Side-chain recognition between a minibinder and RlpA

The surface covered by this binder consisted of strands, loops and a short helical stretch, with aromatic side chains lying among charged and polar ones. It belonged to the bacterial protein RlpA, a probable endolytic peptidoglycan transglycosylase. All structures and binding effects described here were computed rather than measured.

Target sequence: MLQRPSDIAAPIETPAQPTTKNTPATPAKLPQTGQASWYGAQHQGKQTASGTIYDQAGLTAAHPSLPFGSRVKVTNLANGKSVEVEITDRGPFAENRIIDLSQAAAKALDMIDSGTATVRLELPSGQ

Starting binder, 65 residues: QFDEKMVNSALINPDNVKGFKKYLKKQLKKAKSKKEKAKIKRVMKKFKKEAKKEYPKLYKKYIKR

The predicted pose of the binder on its target:
Amino acid sequence: MLQRPSDIAAPIETPAQPTTKNTPATPAKLPQTGQASWYGAQHQGKQTASGTIYDQAGLTAAHPSLPFGSRVKVTNLANGKSVEVEITDRGPFAENRIIDLSQAAAKALDMIDSGTATVRLELPSGQ
Amino acid sequence: QFDEKMVNSALINPDNVKGFKKYLKKQLKKAKSKKEKAKIKRVMKKFKKEAKKEYPKLYKKYIKR
Repeated sequence: MLQRPSDIAAPIETPAQPTTKNTPATPAKLPQTGQASWYGAQHQGKQTASGTIYDQAGLTAAHPSLPFGSRVKVTNLANGKSVEVEITDRGPFAENRIIDLSQAAAKALDMIDSGTATVRLELPSGQ
Repeated sequence: QFDEKMVNSALINPDNVKGFKKYLKKQLKKAKSKKEKAKIKRVMKKFKKEAKKEYPKLYKKYIKR
């Protein structure tokens, strides 16, 4: 019979939405629509711009400006499939592409065969 | 943030290679400090070296001067 009452200690602390002031809420203008591609296999094991090692099995992506560590929902507009990725790298640096996906993320979107897809980037709906 | 590790990102595919020099030139114009400008120039120098080795046709067409 006890414990639920943190209220008795009177800590009307917010129930922990982790809004950190260090993580910008997306000054990079999400939602964003544009072309996605994915990493060539020769990049397996190479260091990304954030200092992590690219692993084709991880759910990661390169974005030109979103903070490293950002989580982004990526939807393939041709088939409606979505995947959540972590931004670990910079790029793409081509004018018509907005994101380069890991192989695993591209596979989850069924875009391996096409090589590219039109995608929508948005904050994860877990909010 | 400009770091020589970005060169690997630029070499992911041919479209990145074609556009990276132009991207860095834009960033150099925006840079406000000597430190940031120096970092961008180091990235450009490393990129040209690696692109010459890995993408010699694209290097000649898009990157070489």

The binder's first two helices and their connecting loop gathered around target F93, while reaching toward target Y39, H43, Q47 and R97. Each step made substitutions in the parent, the best design so far, and was compared with it. Substitutions were carried forward only where stated.

Step 1. L11P/I12V altered the connecting loop, where L11 had no steady partner and I12 lay against target Y39 and H43. The modelled interface deteriorated, and no reliable pose emerged. Valine may have covered the rings less fully, or proline may have strained the loop.

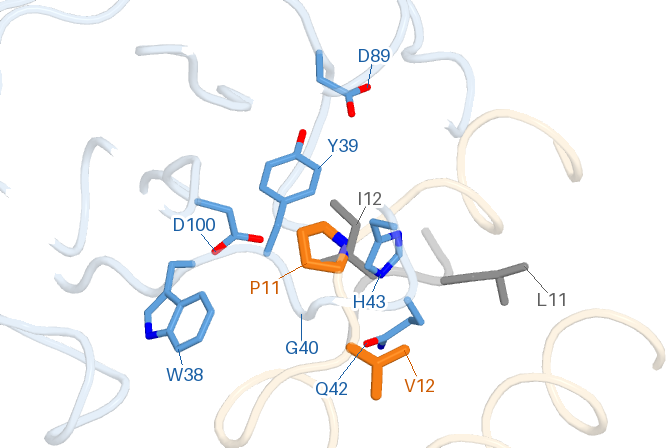
I12V and L11P near target Y39 and H43, with old side chains gray, new ones orange and target residues blue. These views use one predicted model apiece and draw its polar contacts as dashes; only those that persist from model to model count as bonds in the text.

Step 2. M6D/K48E/I63F replaced a helix 1 methionine resting on target R90 and F93, plus residues in helices 3 and 4 without steady contacts. The result was a predicted loss. The pose was uncertain, but aspartate would plausibly offer too little nonpolar surface to stand in for methionine.

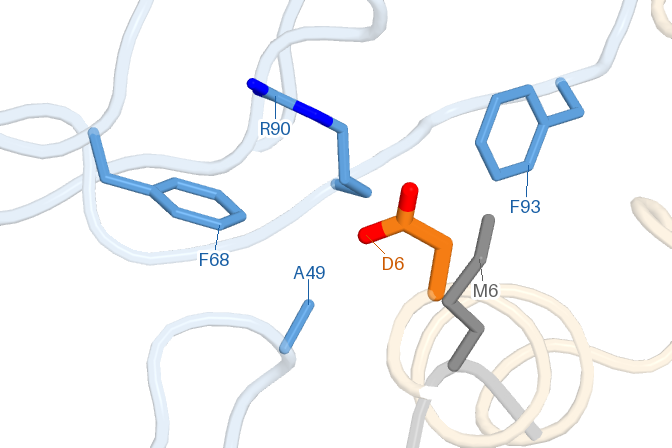
M6D beside target A49, R90 and F93.

Step 3. D15Y/Y23M changed helix 2, where D15 grazed target F93, A94 and R97, and Y23 leaned on F93. The pair was predicted to destabilize the complex. Lost ring-to-ring packing was a possible cause, although no dependable pose confirmed it.

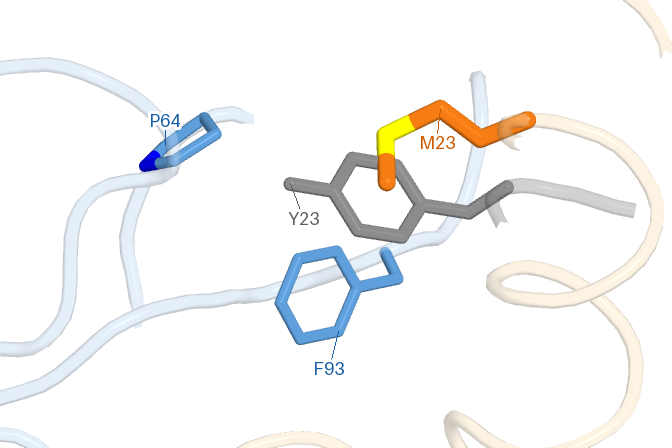
Y23M with target P64 and F93.

Step 4. N13H replaced a loop asparagine that hydrogen-bonded to target R97. Predicted binding was essentially unchanged, and the parent was retained. Histidine appeared to be tolerated, though its contacts could not be assigned.

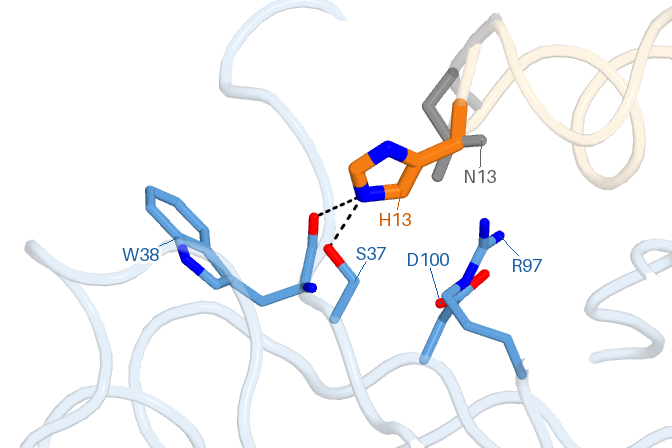
N13H near target R97 and D100.

Step 5. N13Q/D15I lengthened that same partner of target R97 and made the lightly engaged D15 nonpolar. A predicted loss followed, with the binder's placement unresolved. Glutamine may have mispositioned the amide, or removing an acid near the arginine may have cost some attraction.

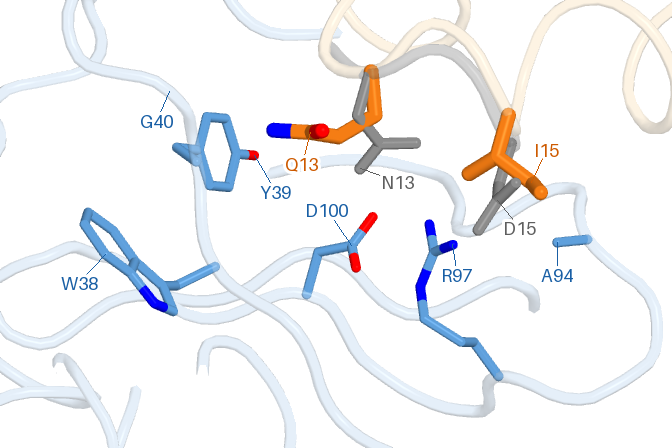
N13Q/D15I laid onto the parent's pose, near target A94 and R97.

Step 6. N13H/N16D combined the loop histidine with a change in helix 2. Both asparagines had hydrogen-bonded to target R97, and N16 also touched target P92 and F93 and bonded to D100 and the F93 backbone. The modelled interface improved, and this variant became the parent. H13 rested against target R97, while D16 kept the packing, bonded to the backbone of target F93 and A94, and formed a salt bridge with R97. Since N13H alone had been neutral, the gain probably came from aspartate, perhaps with help from histidine. Pairing with arginine apparently outweighed repulsion from nearby target D100.

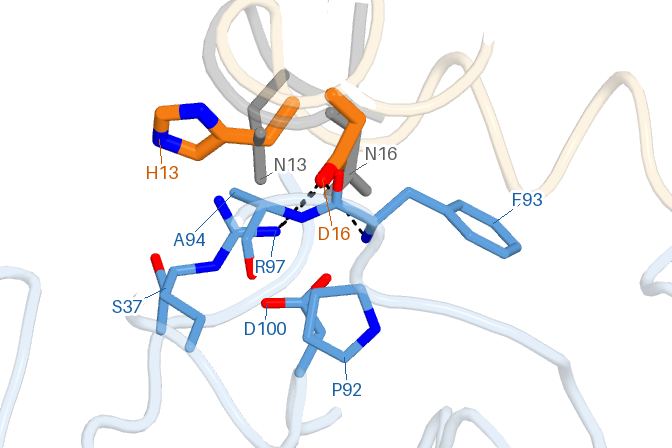
N16D and N13H among target F93, A94, R97 and D100.

Step 7. A10V/D15N/D16N enlarged a loop alanine touching target F93 and neutralized D15, which brushed target A94 and R97, and the salt-bridging D16. The predicted loss was large, leaving no trustworthy pose. Removing negative charge beside target R97 was a likely contributor, though valine might also have crowded F93.

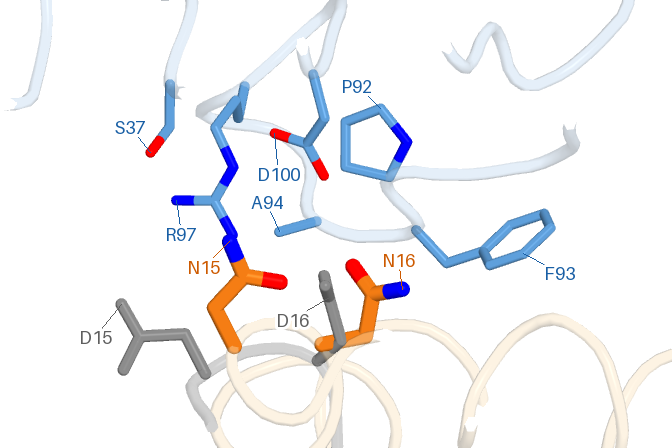
D16N and D15N near target A94, R97 and D100.

Step 8. S9W/F20V/Y55S involved S9 in helix 1, which bonded to target D89 and touched R90; F20 in helix 2, which lay on target F93; and loop residue Y55, which skimmed target Q42. The modelled interface deteriorated sharply. New contacts were indeterminate, but tryptophan may have overfilled the serine's site while valine withdrew aromatic packing.

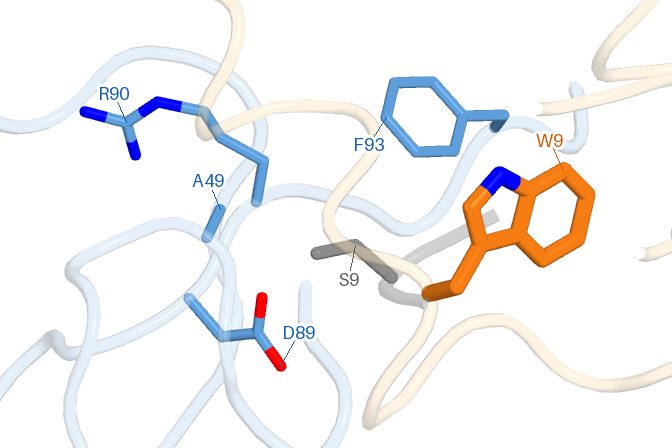
S9W laid onto the parent's pose, beside target D89 and R90.

Step 9. F20Y/E54Q added a hydroxyl to the ring contacting target F93 and neutralized a helix 3 glutamate paired with target K46. Together they were predicted to destabilize the complex. Without a reliable pose, an awkwardly placed hydroxyl and the missing salt bridge both remained plausible causes.

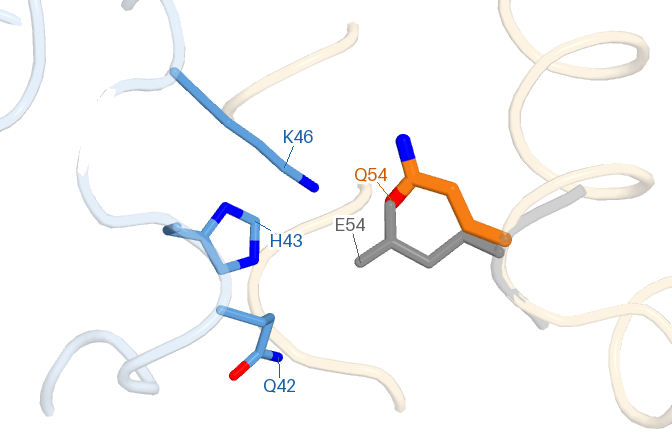
E54Q laid onto the parent's pose, near target Q42, H43 and K46.

Step 10. D16N/G19Y removed the charge paired with target R97 and enlarged a helix 2 glycine that just reached target F93. This brought a predicted loss and an uncertain pose. The outcome fitted a preference for aspartate at binder position 16, although tyrosine's bulk could also have interfered.

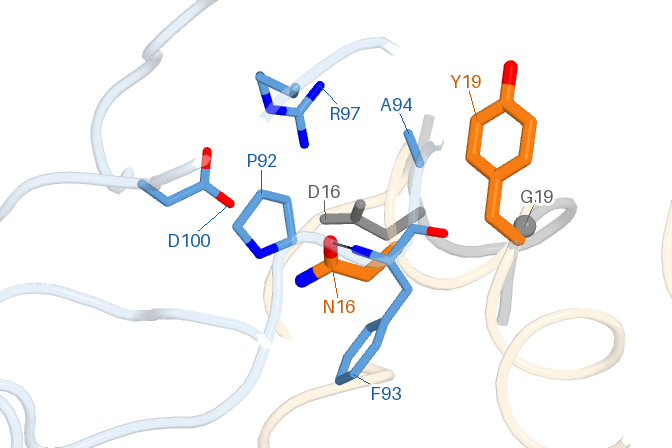
D16N/G19Y beside target F93 and R97.

Step 11. I12G/Y55K removed the loop side chain now nestled against target Y39, H43 and D100, and replaced the tyrosine at the edge of target Q42. The modelled interface deteriorated. G12 made a backbone hydrogen bond to target Q42, and K55 found no lasting partner. Elsewhere, binder K5 gained contact with target T48, while binder S9 left target R90. The new interactions probably could not repay the loss of isoleucine's packing.

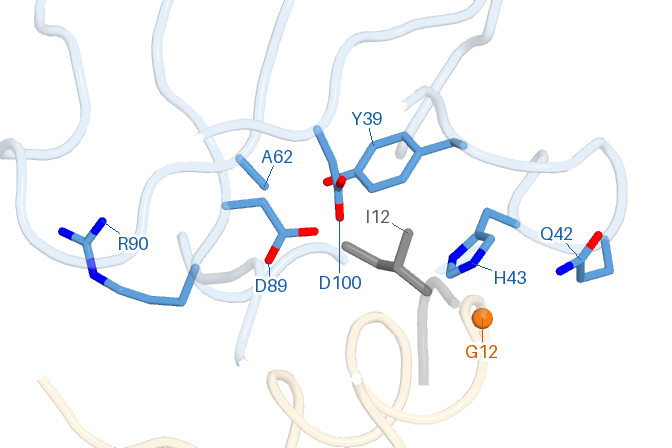
I12G among target Y39, Q42, H43 and D100.

Step 12. I12Q/F20M/E54K made that isoleucine polar, replaced the ring against target F93 and reversed the charge facing target K46. The combination was predicted to destabilize the complex. Q12 still lay against target Y39 and H43, hydrogen-bonding to the latter, and M20 still met target F93. However, K54 only grazed target H43, binder K5 lost target A49 and G51, and binder N8 lost its bond to the target Q47 backbone. The broken salt bridge and loosened helix 1 may have outweighed the added bond.

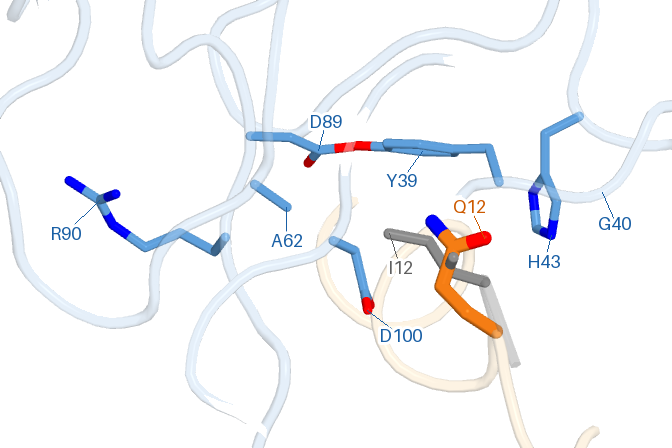
I12Q with target Y39, H43 and D100.

Step 13. L11R/D16N/F20L changed a loop leucine whose backbone bonded to target H43, along with the acid paired with target R97 and the ring on target F93. A large predicted loss resulted. No pose was dependable, but weakening charge pairing and aromatic packing together offered a likely explanation.

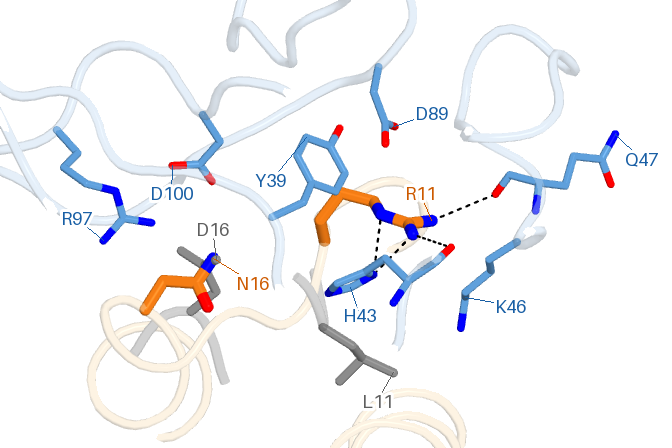
L11R and D16N with target H43, K46 and R97.

Step 14. M6F/S9F put phenylalanines into helix 1, where M6 now only brushed target F93 and S9 engaged target D89 and R90. The modelled interface deteriorated, and its geometry became uncertain. As in step 8, a bulky ring may have fitted poorly at binder position 9, so the result said little about position 6.

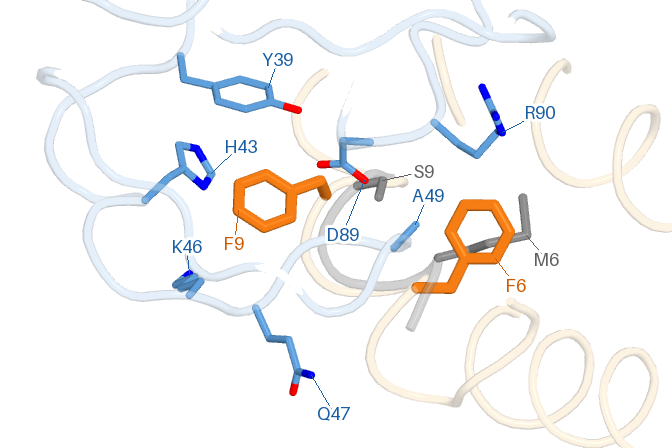
S9F and M6F near target A49, D89 and R90.

Step 15. D3N/K5N/M6Y reworked the binder's amino end. Loop residue D3 had no steady contact, K5 in helix 1 lay along target Q47, A49 and G51, and M6 skimmed target F93. The set was predicted to stabilize the complex greatly and was carried forward. N3 hydrogen-bonded to the target A49 backbone, N5 touched target Q47 and T48 and bonded to the T48 backbone, and Y6 settled against target A49 and R90. Binder S9 lost its packing on that arginine. Short amides suit exposed backbone groups, and tyrosine offers a broad packing face, so any of these substitutions could have contributed.

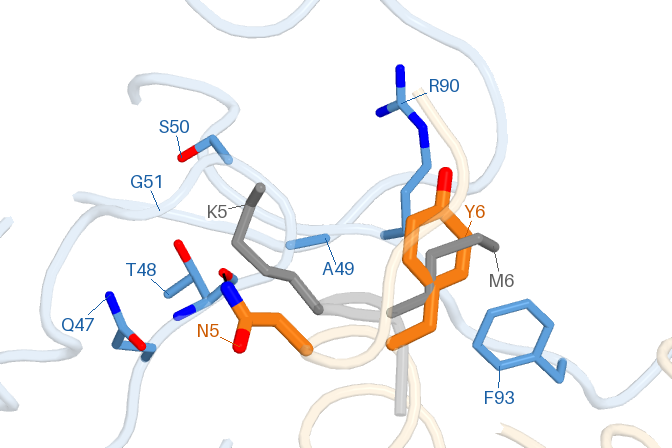
K5N and M6Y beside target Q47, T48, A49 and R90.

Step 16. V7I slightly enlarged a helix 1 residue with no steady target contact. The predicted gain was large, and the variant became the parent. I7 also lacked a steady partner, but the pose shifted. Hydrogen bonds appeared between the binder N8 backbone and target H43, binder S9 and the target R90 backbone, and binder D15 and target N96. Binder S9, A10 and L11 lost their respective contacts with target D89, F93 and H43. The residue's own contacts did not explain the gain, which may have arisen indirectly through packing within the binder.

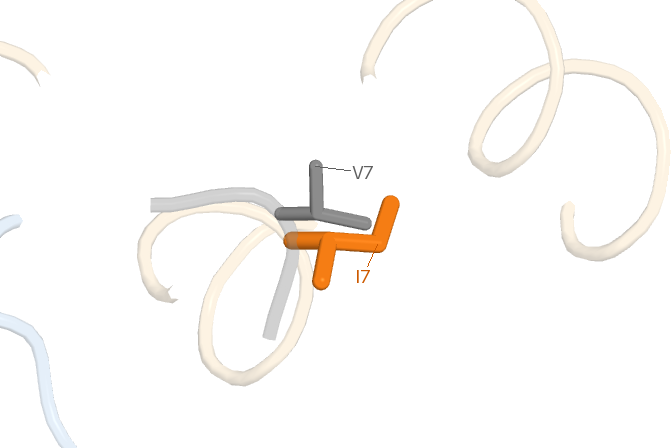
V7I, with no target residue close enough to be drawn.

Step 17. N5K/G19Y restored lysine where asparagine met target Q47 and bonded to the T48 backbone, and enlarged the glycine bordering target F93 and A94. The modelled interface deteriorated severely, with no reliable placement. Loss of the backbone bond may have compounded the crowding suspected in step 10.

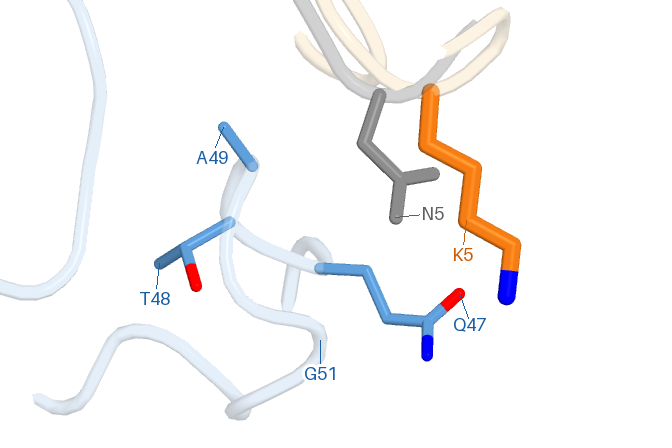
N5K laid onto the parent's pose, near target Q47, T48 and A49.

Step 18. N8S/F20L/E54D made each of its side chains smaller. N8 in helix 1 had touched target K46 and bonded to H43 and the Q47 backbone, F20 lay on target F93, and E54 by now only grazed target Q42. The predicted loss was large. Contacts could not be assigned, but serine may have fallen short of the target backbone, and leucine may have replaced the ring poorly.

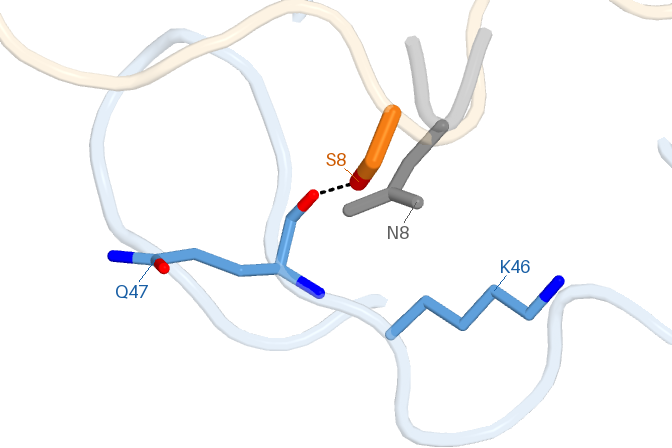
N8S beside target K46 and Q47.

The best design was the one from step 16, carrying D3N/K5N/M6Y/V7I/N13H/N16D. Its interface was modelled with confidence and represented a large predicted gain over the start.

Final binder: QFNENYINSALIHPDDVKGFKKYLKKQLKKAKSKKEKAKIKRVMKKFKKEAKKEYPKLYKKYIKR

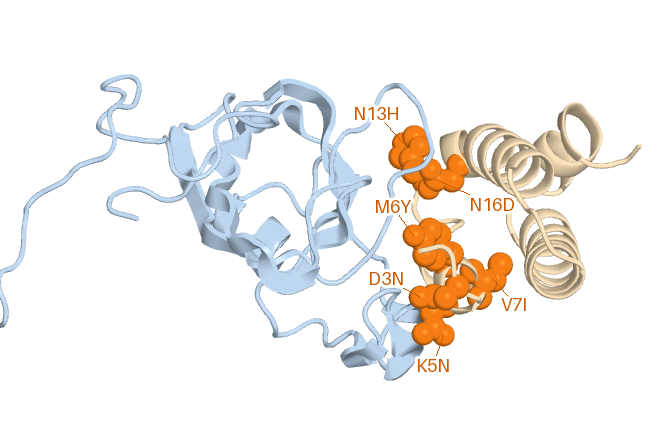
The whole final complex, with the target pale blue, the binder pale orange and side chains that differ from the start as orange spheres.

Along target Q47 to A49, the predictions favored short amides that could bond to backbone, supplied by binder N3, N5 and N8. Around target F93 they favored aromatic packing from binder Y6, F20 and Y23, and against target Y39 and H43 a substantial nonpolar side chain, binder I12. Target R97 was best served by an acid at binder position 16, with H13 alongside, while binder K22 paired with target E95 and binder D15 bonded to target N96. A small polar residue suited binder position 9, and isoleucine was preferred to valine at position 7 despite making no steady target contact.

The predictions disfavored variants with bulky rings at binder positions 9 or 19, a smaller or polar residue at 12, a neutralized D16, or any tested replacement of F20. Those substitutions always came with others, so each warning rested on a recurring pattern rather than an isolated effect.